Biochemist: One aspartate stands out at this site, sitting on a target helix and ringed by antibody side chains. The target is a halobacterial output domain-containing protein, and the binder is an antibody Fv.

The target sequence is: MPIQTYRLEVRETDASGIDADVYDAEDMIVASTQVAYEDYGLEAPASRDGSPSAVAEFSTDVTTIDLQFERDDAGFVFRVFGDREEVATVRADDVEWEVD

The starting binder is: VH: QVQLVQSGAEVKKPGASVKVSCKASGYTFTNDFIHWVRQAPGQGLEWMGRINPEYGATKYAPRLQDRVTMTRDTSTSTVYMELSSLRSEDTAVYYCARQDPRTSDYFAVWGQGTTVTVSS VL: DVVMTQSPLSLPVTLGQPASISCKSSQSSGDPRAKLRLNWFQQRPGQSPRRLIYKLSNRASGVPDRFSGSGSGTDFTLKISRVEAEDVGVYYCMQGSGSSNTFGQGTRLEIK

In silico complex, binder last:
């Protein structure tokens, strides 16, 4: 496969959870996962200025893009794998994202 | 070997409750969600709900929300599904199934099923 | 709630011939992620369901390459290129979501 540019976007949704999406160069979603705060015993403020988000751009020549997350003591970590090798990572830290 | 092993068949009267267990082995129990799916005789699959064993958090199908309760015991790697106020329509095989929420990987592993018969 | 509608509900097939099962979601086409949550399961007589396809088109481990999944928007298809005797059973599509998971009614595949 030729090298292509991708974008991982991680965004809070309505104070209820996190959407993580990988976009290709044509803005098509090629991988996605979701976190619901309630599944982890978490809450976010009902309102605030803007929803938190984070973005990582990466380039790879792989056939398969996979996205997964892990929950640790400090937040959620979103990892992108190209043919089973990590190619991007984004952290949604609980303190920074005001989640408790 | 990843496995989900369920408790044995049950016969109940209408109005009673049933509690079915699903014991997990071969993986880290608290990393995955456990779902319950039932199948009435000759019918299709109906999703009942899920539990996150690490936190005990649950989500139930709206049709069953008033009658279903899911719990877990992390020390025995076991989840439980309890269905109350049983009716004849609740006669079914009840399955547990594993979801890896981290990869959105649904139901690669199923329990063997537990037959619950509700009759007078 | 999302409704998944399968067709046909009964599918008699001659050994060695192809089979195709359709699954349509009532979810509006406004969610570009919906196809990434589409799964197919096989239930052989007397057995628990078995996963065949996940995330639209990925074959689960141990599933023969004669099985393939595809689709876009709200229309999804499971194809079997050459039906074998062991393929007898009921096939279910399922769309997962954060709030619920919905199965189609099932398609019974039989050898005629």
């Amino acid at each position: 496969m030729p090298i292509q540019t991708y974008r991982l976007e991680v965004r809070e949704t309505d104070a209820s959870g996190i959407d993580a999406d990988v976009y290709d160069a044509e803005d098509m979603i090629v991988a996605s996962t979701q976190v619901a705060y309630e599944d982890y015993g978490l809450e976010a403020p009902a309102s605030r200025d803007g929803s938190p988000s984070a973005v990582a751009e990466f380039s790879t020549d792989v056939t398969t893009i996979d996205l997964q997350f892990e929950r640790d003591d400090a937040g959620f970590v979103f990892r992108v794998f190209g043919d089973r090798e990590e190619v991007a990572t984004v952290r949604a830290d609980d303190v920074e994202w005001e989640v408790d | 070997q990843v496995q989900l092993v369920q408790s044995g068949a049950e016969v109940k009267k209408p109005g009673a409750s049933v509690k079915v267990s699903c014991k997990a082995s071969g993986y880290t129990f608290t990393n995955d969600f456990i779902h319950w799916v039932r199948q009435a005789p000759g019918q299709g699959l109906e999703w009942m709900g899920r539990i996150n064993p690490e936190y005990g958090a649950t989500k139930y199908a709206p049709r069953l929300q008033d009658r279903v309760t899911m719990t877990r015991d992390t020390s025995t790697s076991t989840v439980y599904m309890e269905l109350s106020s049983l009716r004849s329509e609740d006669t079914a095989v009840y399955y547990c199934a594993r979801q890896d929420p981290r990869t959105s990987d649904y139901f690669a592993v199923w329990g063997q099923g537990t037959t619950v018969t509700v009759s007078s | 709630d999302v409704v998944m509608t399968q067709s046909p509900l009964s599918l008699p097939v001659t050994l060695g011939q192809p089979a195709s099962i359709s699954c349509k979601s009532s979810q509006s086409s406004g969610d570009p992620r919906a196809k990434l949550r589409l799964n197919w399961f096989q239930q052989r007589p007397g057995q628990s369901p078995r996963r065949l396809i996940y995330k639209l088109s990925n074959r689960a481990s141990g599933v023969p390459d004669r099985f393939s999944g595809s689709g876009s928007g709200t229309d999804f298809t499971l194809k079997i290129s050459r039906v074998e005797a062991e393929d007898v059973g009921v096939y279910y599509c399922m769309q997962g979501s954060g709030s619920s998971n919905t199965f189609g009614q099932g398609t019974r595949l039989e050898i005629k």

What surrounds that aspartate?

Structural biologist: That is target Asp39. Binder residues carry a VH or VL label, and numbering runs sequentially along each chain, without an antibody scheme. VH Arg50 forms a salt bridge with Asp39, VH Asn52 hydrogen-bonds to its backbone, and VH Phe33 and VH Ala57 rest against it. CDR-H3 and CDR-L1 reach over the neighbouring strands. Every structure and binding effect here is computed, and none is measured.

Biochemist: What happens with VH P101S in CDR-H3 together with VL L36P in CDR-L1?

Structural biologist: The pair is predicted to be very damaging. At the start, VH Pro101 grazes target Thr33, Tyr40 and Phe69, while VL Leu36 lies against target Ile29 and Ala31. The new design cannot be placed reliably on the target. Removing one proline and adding another could reshape both loops, but their effects cannot be separated. The starting design remains the current lead.

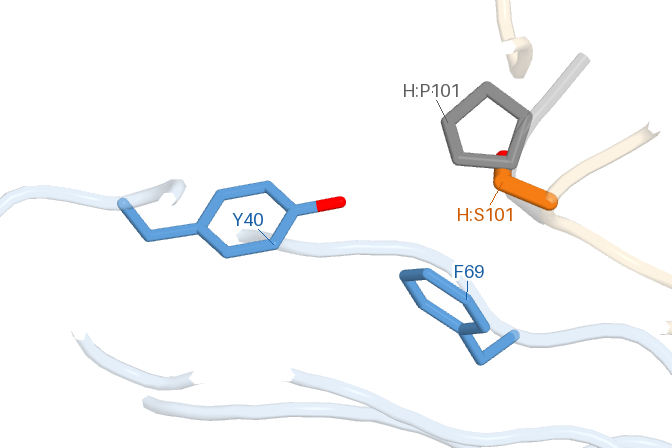
VH P101S is shown with the old side chain in gray, the new one in orange, and target Tyr40 and Phe69 in blue. The close-ups each come from a single predicted structure, whose polar contacts are dashed; a bond that most other predictions lack is treated as absent in the text.

Biochemist: How does VH F33W, in CDR-H1, fare?

Structural biologist: Predicted affinity is lower, so phenylalanine stays. Both rings lean on target Asp39, and the contacts do not explain the difference. The larger indole may simply fit less comfortably.

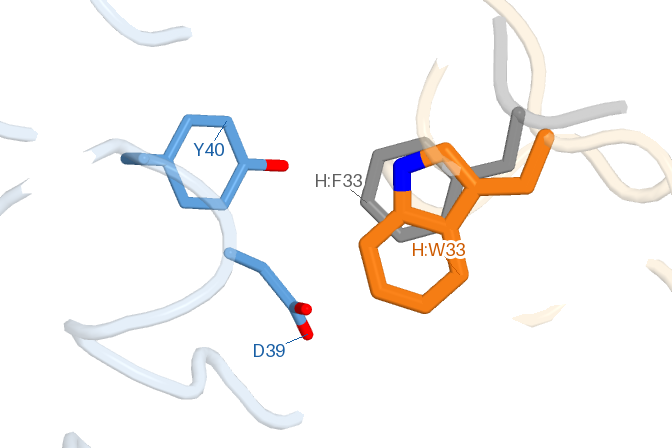
VH F33W appears beside target Asp39 and Tyr40.

Biochemist: What about VH K59N in CDR-H2 with VL R33Q in CDR-L1?

Structural biologist: That is expected to hurt badly, and neither is kept. VH Lys59 forms a salt bridge with target Glu38. VL Arg33 forms another with target Asp21 and touches Ile29 and Ser32, although it lies near the target's positive Arg11. With both neutralized, no dependable binding arrangement emerges. Lost charge pairing is a plausible cause, though either change could dominate.

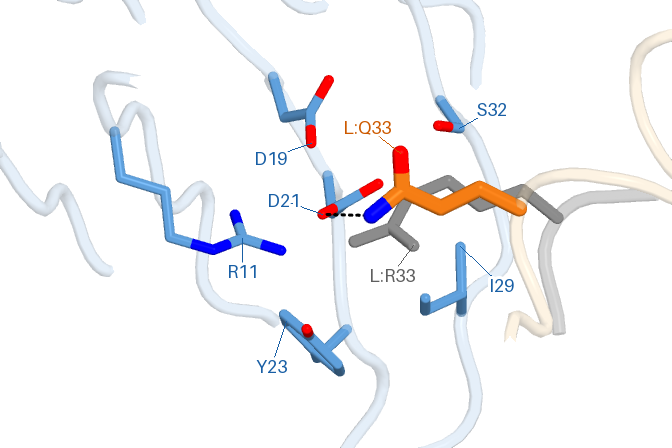
VL R33Q is shown among target Arg11, Asp19, Asp21, Ile29 and Ser32.

Biochemist: And VH S104A, in CDR-H3?

Structural biologist: It is predicted to be tolerated, with no clear gain, so the current lead stands. Serine hydrogen-bonds to target Thr33, whereas alanine only brushes Ser32 and Thr33. That bond seems to add little here, perhaps because water is an equally good partner.

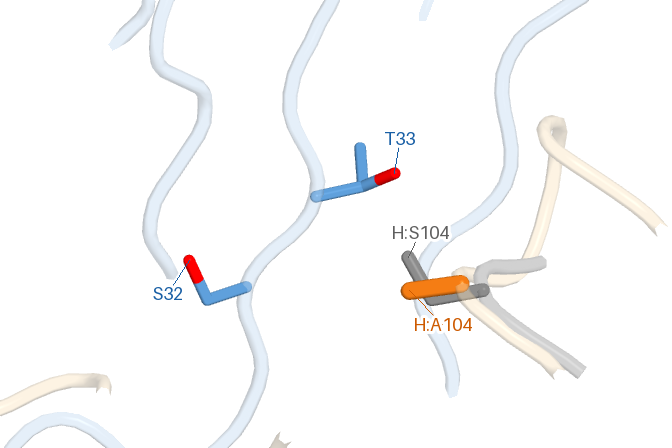
VH S104A sits next to target Ser32 and Thr33.

Biochemist: What does VH R50A do in CDR-H2?

Structural biologist: Predicted affinity is far lower, and arginine stays. Alanine cannot form the salt bridge with target Asp39, and the antibody's placement becomes uncertain. Since this is a single change, it suggests that the long, positive side chain anchors the interface.

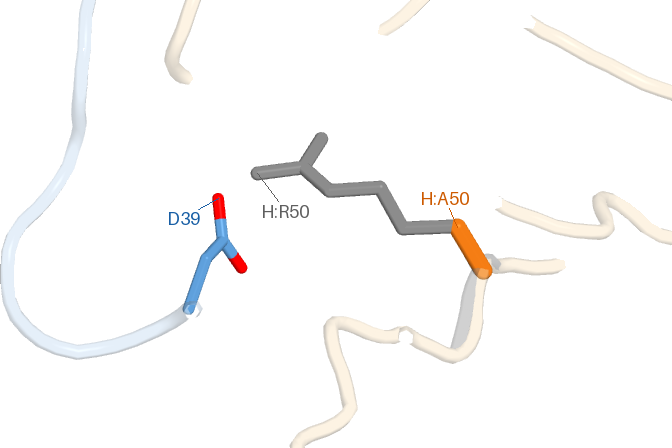
VH R50A is laid onto the earlier design's pose beside target Asp39.

Biochemist: Suppose we combine VH Y55M in CDR-H2 with VL R37Q in CDR-L1.

Structural biologist: Together they are expected to help, and this design becomes the current lead. Methionine rests on target Tyr40, as tyrosine does before it. VL Arg37 has no consistent target partner, while glutamine lightly touches target Gln34. Elsewhere, VH Lys59 settles against target Glu38, and VL Arg33 loses contact with target Ser32. The shifts are modest, and neither change can take the credit alone.

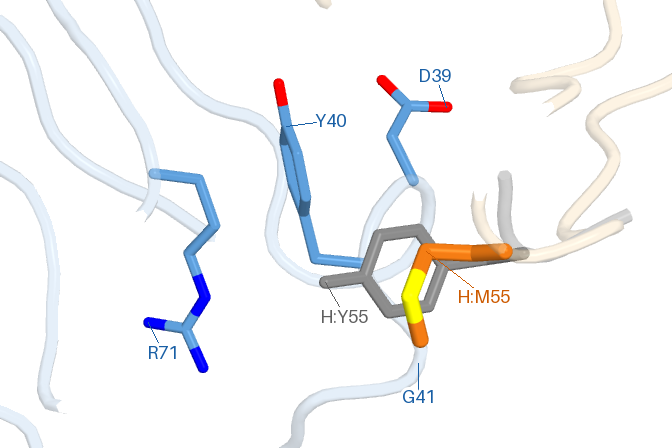
VH Y55M is drawn with target Asp39, Tyr40, Gly41 and Arg71.

Biochemist: How about VL G98R, in CDR-L3?

Structural biologist: It is predicted to be advantageous and joins the current lead. Glycine offers only a backbone hydrogen bond to target Gln34. Arginine keeps that, lies along target Gly17 and Ala36, and forms a salt bridge with Asp19. The added reach and complementary charge probably outweigh the packing that VL Arg33 loses against target Asp21.

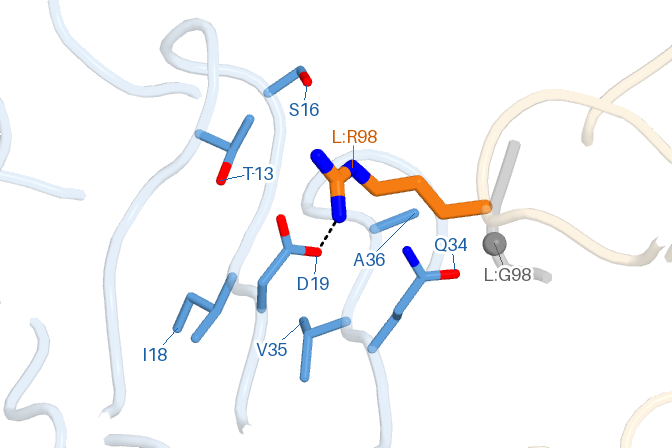
VL G98R appears among target Ile18, Asp19, Gln34, Val35 and Ala36.

Biochemist: What follows from VH R102L, in CDR-H3?

Structural biologist: This change is expected to hurt, so it is left out. Both residues hydrogen-bond through their backbone to target Thr33 and to the backbone of Phe69, and both press against Phe69. VL Leu36 even gains contact with target Ser32. The contacts leave the loss unexplained, though a positive charge may suit this acidic target.

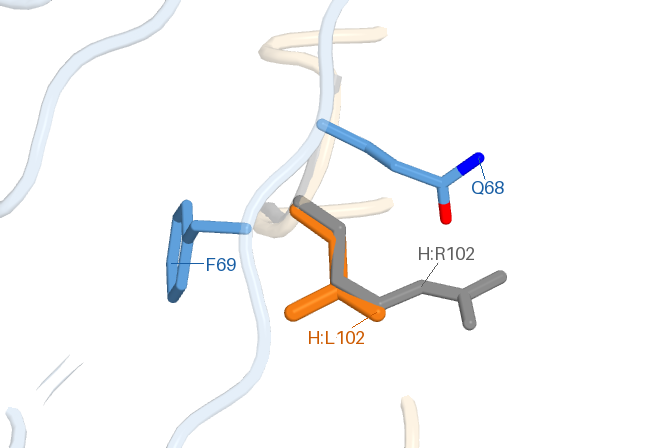
VH R102L is shown against target Gln68 and Phe69.

Biochemist: And next door, VH P101E?

Structural biologist: Predicted affinity is lower, and proline stays. In the current lead it skims target Thr33, Gln34, Tyr40 and Phe69. Glutamate hydrogen-bonds to Tyr40 and packs against both aromatic residues, while VL Arg98 gains contacts with target Ser16 and Gln34. However, VH Arg102 loses its backbone bond to target Thr33. Proline may matter more for shaping the loop than for what it touches.

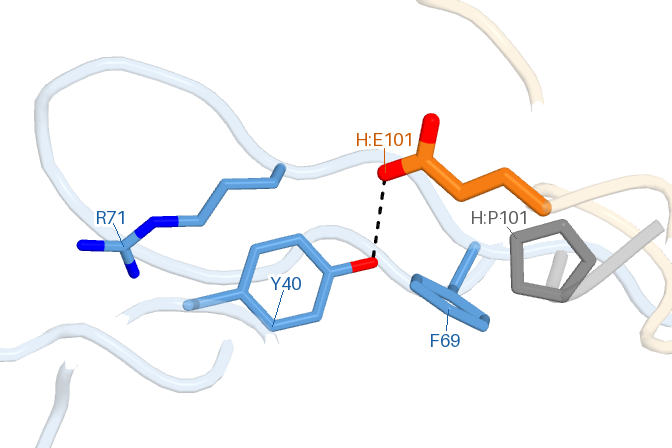
VH P101E is drawn near target Tyr40, Phe69 and Arg71.

Biochemist: Back in CDR-H2, what about VH M55N?

Structural biologist: Predicted affinity is about the same, so the current lead keeps methionine. Asparagine trades packing against target Tyr40 for a hydrogen bond to the backbone of Asp39. The two interactions appear to be of similar value.

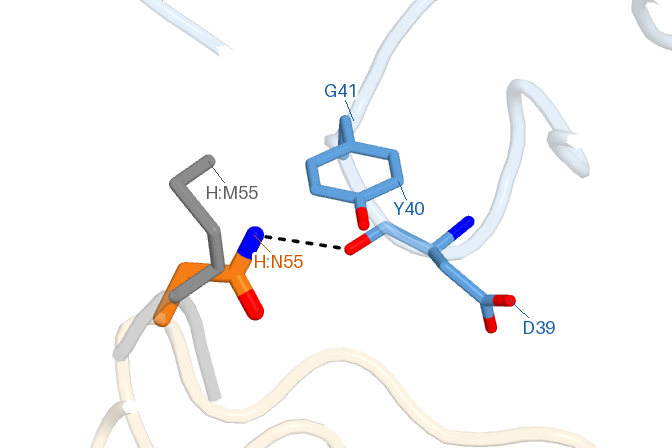
VH M55N sits beside target Asp39, Tyr40 and Gly41.

Biochemist: How does VH P101I compare with the current lead?

Structural biologist: It is predicted to be severely damaging and is dropped. Isoleucine replaces proline's light contacts with packing against target Phe69. The backbone bond from VH Arg102 to target Thr33 disappears again, and VH Phe33 loses contact with target Tyr40. A branched side chain without proline's ring may displace its neighbours.

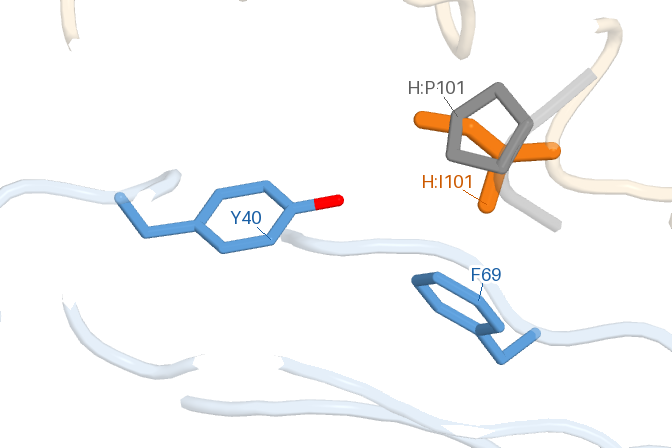
VH P101I appears with target Tyr40 and Phe69.

Biochemist: What does VL L36H do in CDR-L1?

Structural biologist: Histidine is predicted to be tolerated but no better, so leucine stays. Leucine touches target Ile29 and Ala31, whereas histidine touches Ile29, Val30 and Ser32 and hydrogen-bonds to the Ile29 backbone. VL Arg33 also regains packing against target Asp21. The cost of stripping water from a polar ring may cancel these gains.

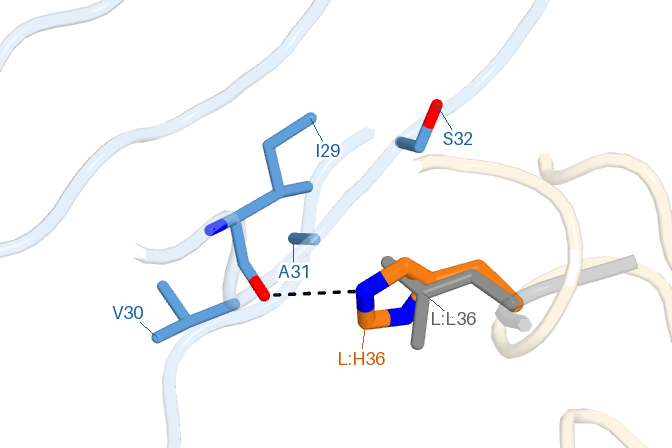
VL L36H is shown along target Ile29, Val30, Ala31 and Ser32.

Biochemist: And the design with VH P101W?

Structural biologist: Its predicted affinity is much lower, leaving the current lead in place. Tryptophan meets target Glu70 instead of proline's usual neighbours. VH Arg102 loses its backbone bond to target Thr33 and its packing against Phe69. New contacts, from VH Arg102 to target Gln68 and from VH Ser104 to target Thr33, apparently cannot compensate. The bulky ring probably forces the loop to sit differently.

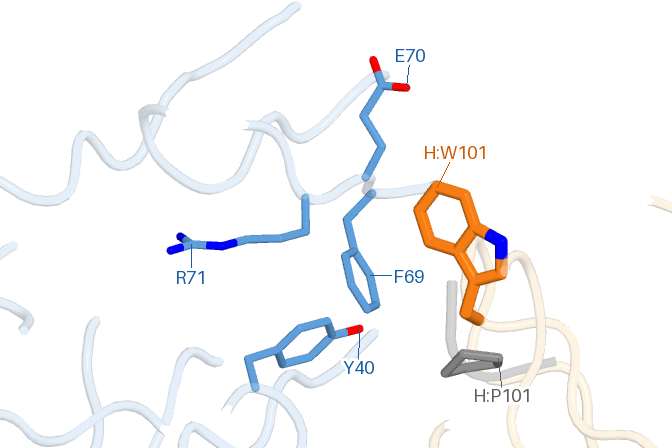
VH P101W is drawn among target Tyr40, Phe69, Glu70 and Arg71.

Biochemist: What happens when VH F33V accompanies VL R98Y?

Structural biologist: The combination is expected to hurt greatly and is not carried forward. VH Phe33 covers target Asp39 and Tyr40 in the current lead, while valine makes no lasting contact. VL Tyr98 lies against target Gln34 but lacks arginine's interactions, including the Asp19 salt bridge. VH Lys59 also loses its bridge to target Glu38, and VL Gln37 loses the hydrogen bond it now makes to target Gln34, although VH Met55 gains contact with target Asp39. Either change could account for much of the loss.

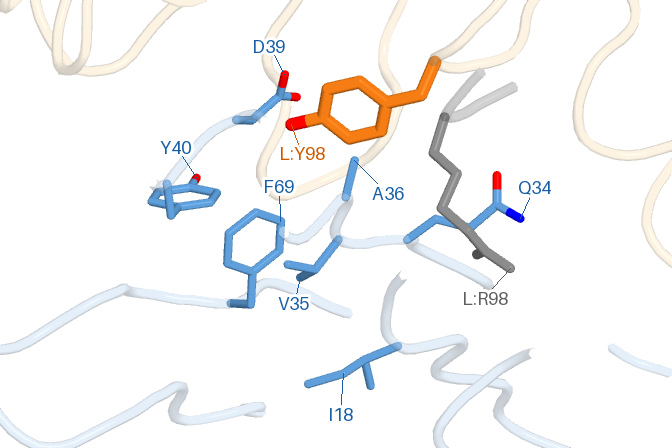
VL R98Y appears near target Ile18, Gln34, Val35 and Ala36.

Biochemist: What about VH F33D by itself?

Structural biologist: That is predicted to be highly damaging, so phenylalanine remains. A ring resting on target Asp39 and Tyr40 gives way to a negative charge close to Asp39, which probably repels it. VH Asn52 loses its bond to the Asp39 backbone, and VL Gln37 and VL Arg98 lose theirs to target Gln34. A few contacts form elsewhere, including a backbone bond from VH Pro101 to target Thr33, but they seem insufficient.

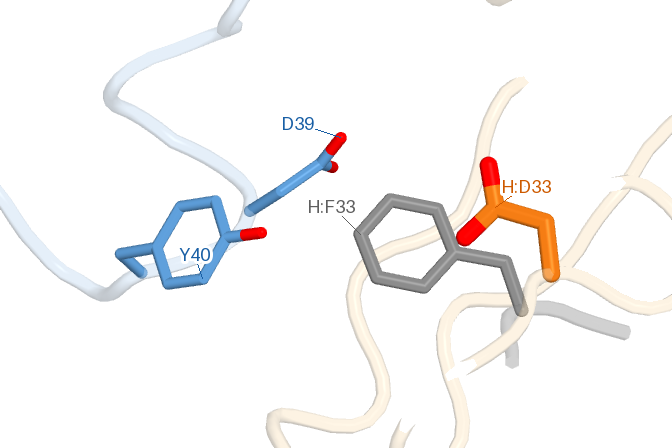
VH F33D is shown next to target Asp39 and Tyr40.

Biochemist: How does VL Q37Y, in CDR-L1, fare?

Structural biologist: Predicted affinity is higher, making this design the current lead. Glutamine hydrogen-bonds to target Gln34. Tyrosine instead lies across Ser32 and Gln34 and hydrogen-bonds to Ser32 and the Thr33 backbone. VL Arg98 also gains bonds to the backbones of target Ile18 and Val35. A flat ring with a hydroxyl seems well suited to this polar strand, offering packing and hydrogen bonding together.

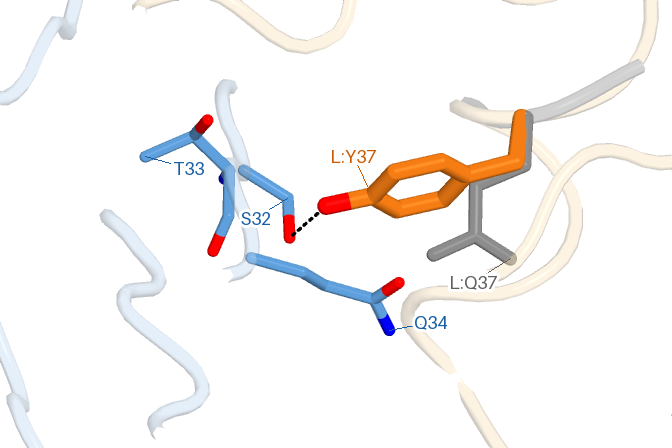
VL Q37Y is drawn beside target Ser32, Thr33 and Gln34.

Biochemist: Which design ranks highest overall?

Structural biologist: That one, which differs from the start by VH Y55M, VL R37Y and VL G98R. Its predicted affinity is far higher than the starting design's, and its interface is modelled with confidence.

Its sequence is: VH: QVQLVQSGAEVKKPGASVKVSCKASGYTFTNDFIHWVRQAPGQGLEWMGRINPEMGATKYAPRLQDRVTMTRDTSTSTVYMELSSLRSEDTAVYYCARQDPRTSDYFAVWGQGTTVTVSS VL: DVVMTQSPLSLPVTLGQPASISCKSSQSSGDPRAKLYLNWFQQRPGQSPRRLIYKLSNRASGVPDRFSGSGSGTDFTLKISRVEAEDVGVYYCMQGSRSSNTFGQGTRLEIK

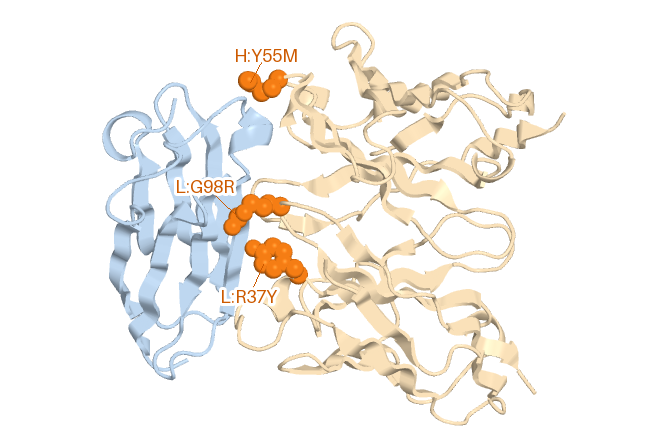
The whole final complex shows the target in pale blue and the binder in pale orange, with side chains that differ from the start as orange spheres.

Biochemist: So what does this target want from a binder?

Structural biologist: The predictions favor positive side chains facing its acidic residues: VH Arg50 at target Asp39 and VL Arg98 at target Asp19. VH Lys59 at target Glu38 and VL Arg33 at target Asp19 and Asp21 fit that pattern, though they are only changed as a pair. The predictions also favor phenylalanine at VH 33 against the helix, tyrosine at VL 37 along the strand, and proline at VH 101 followed by arginine at VH 102, whose backbone bonds to the target.

There is more freedom elsewhere, with methionine or asparagine at VH 55, serine or alanine at VH 104, and leucine or histidine at VL 36. The changes to avoid are those that remove the salt bridges, put an acid or a larger ring at VH 33, or replace VH Pro101, even when the replacement makes more contacts of its own.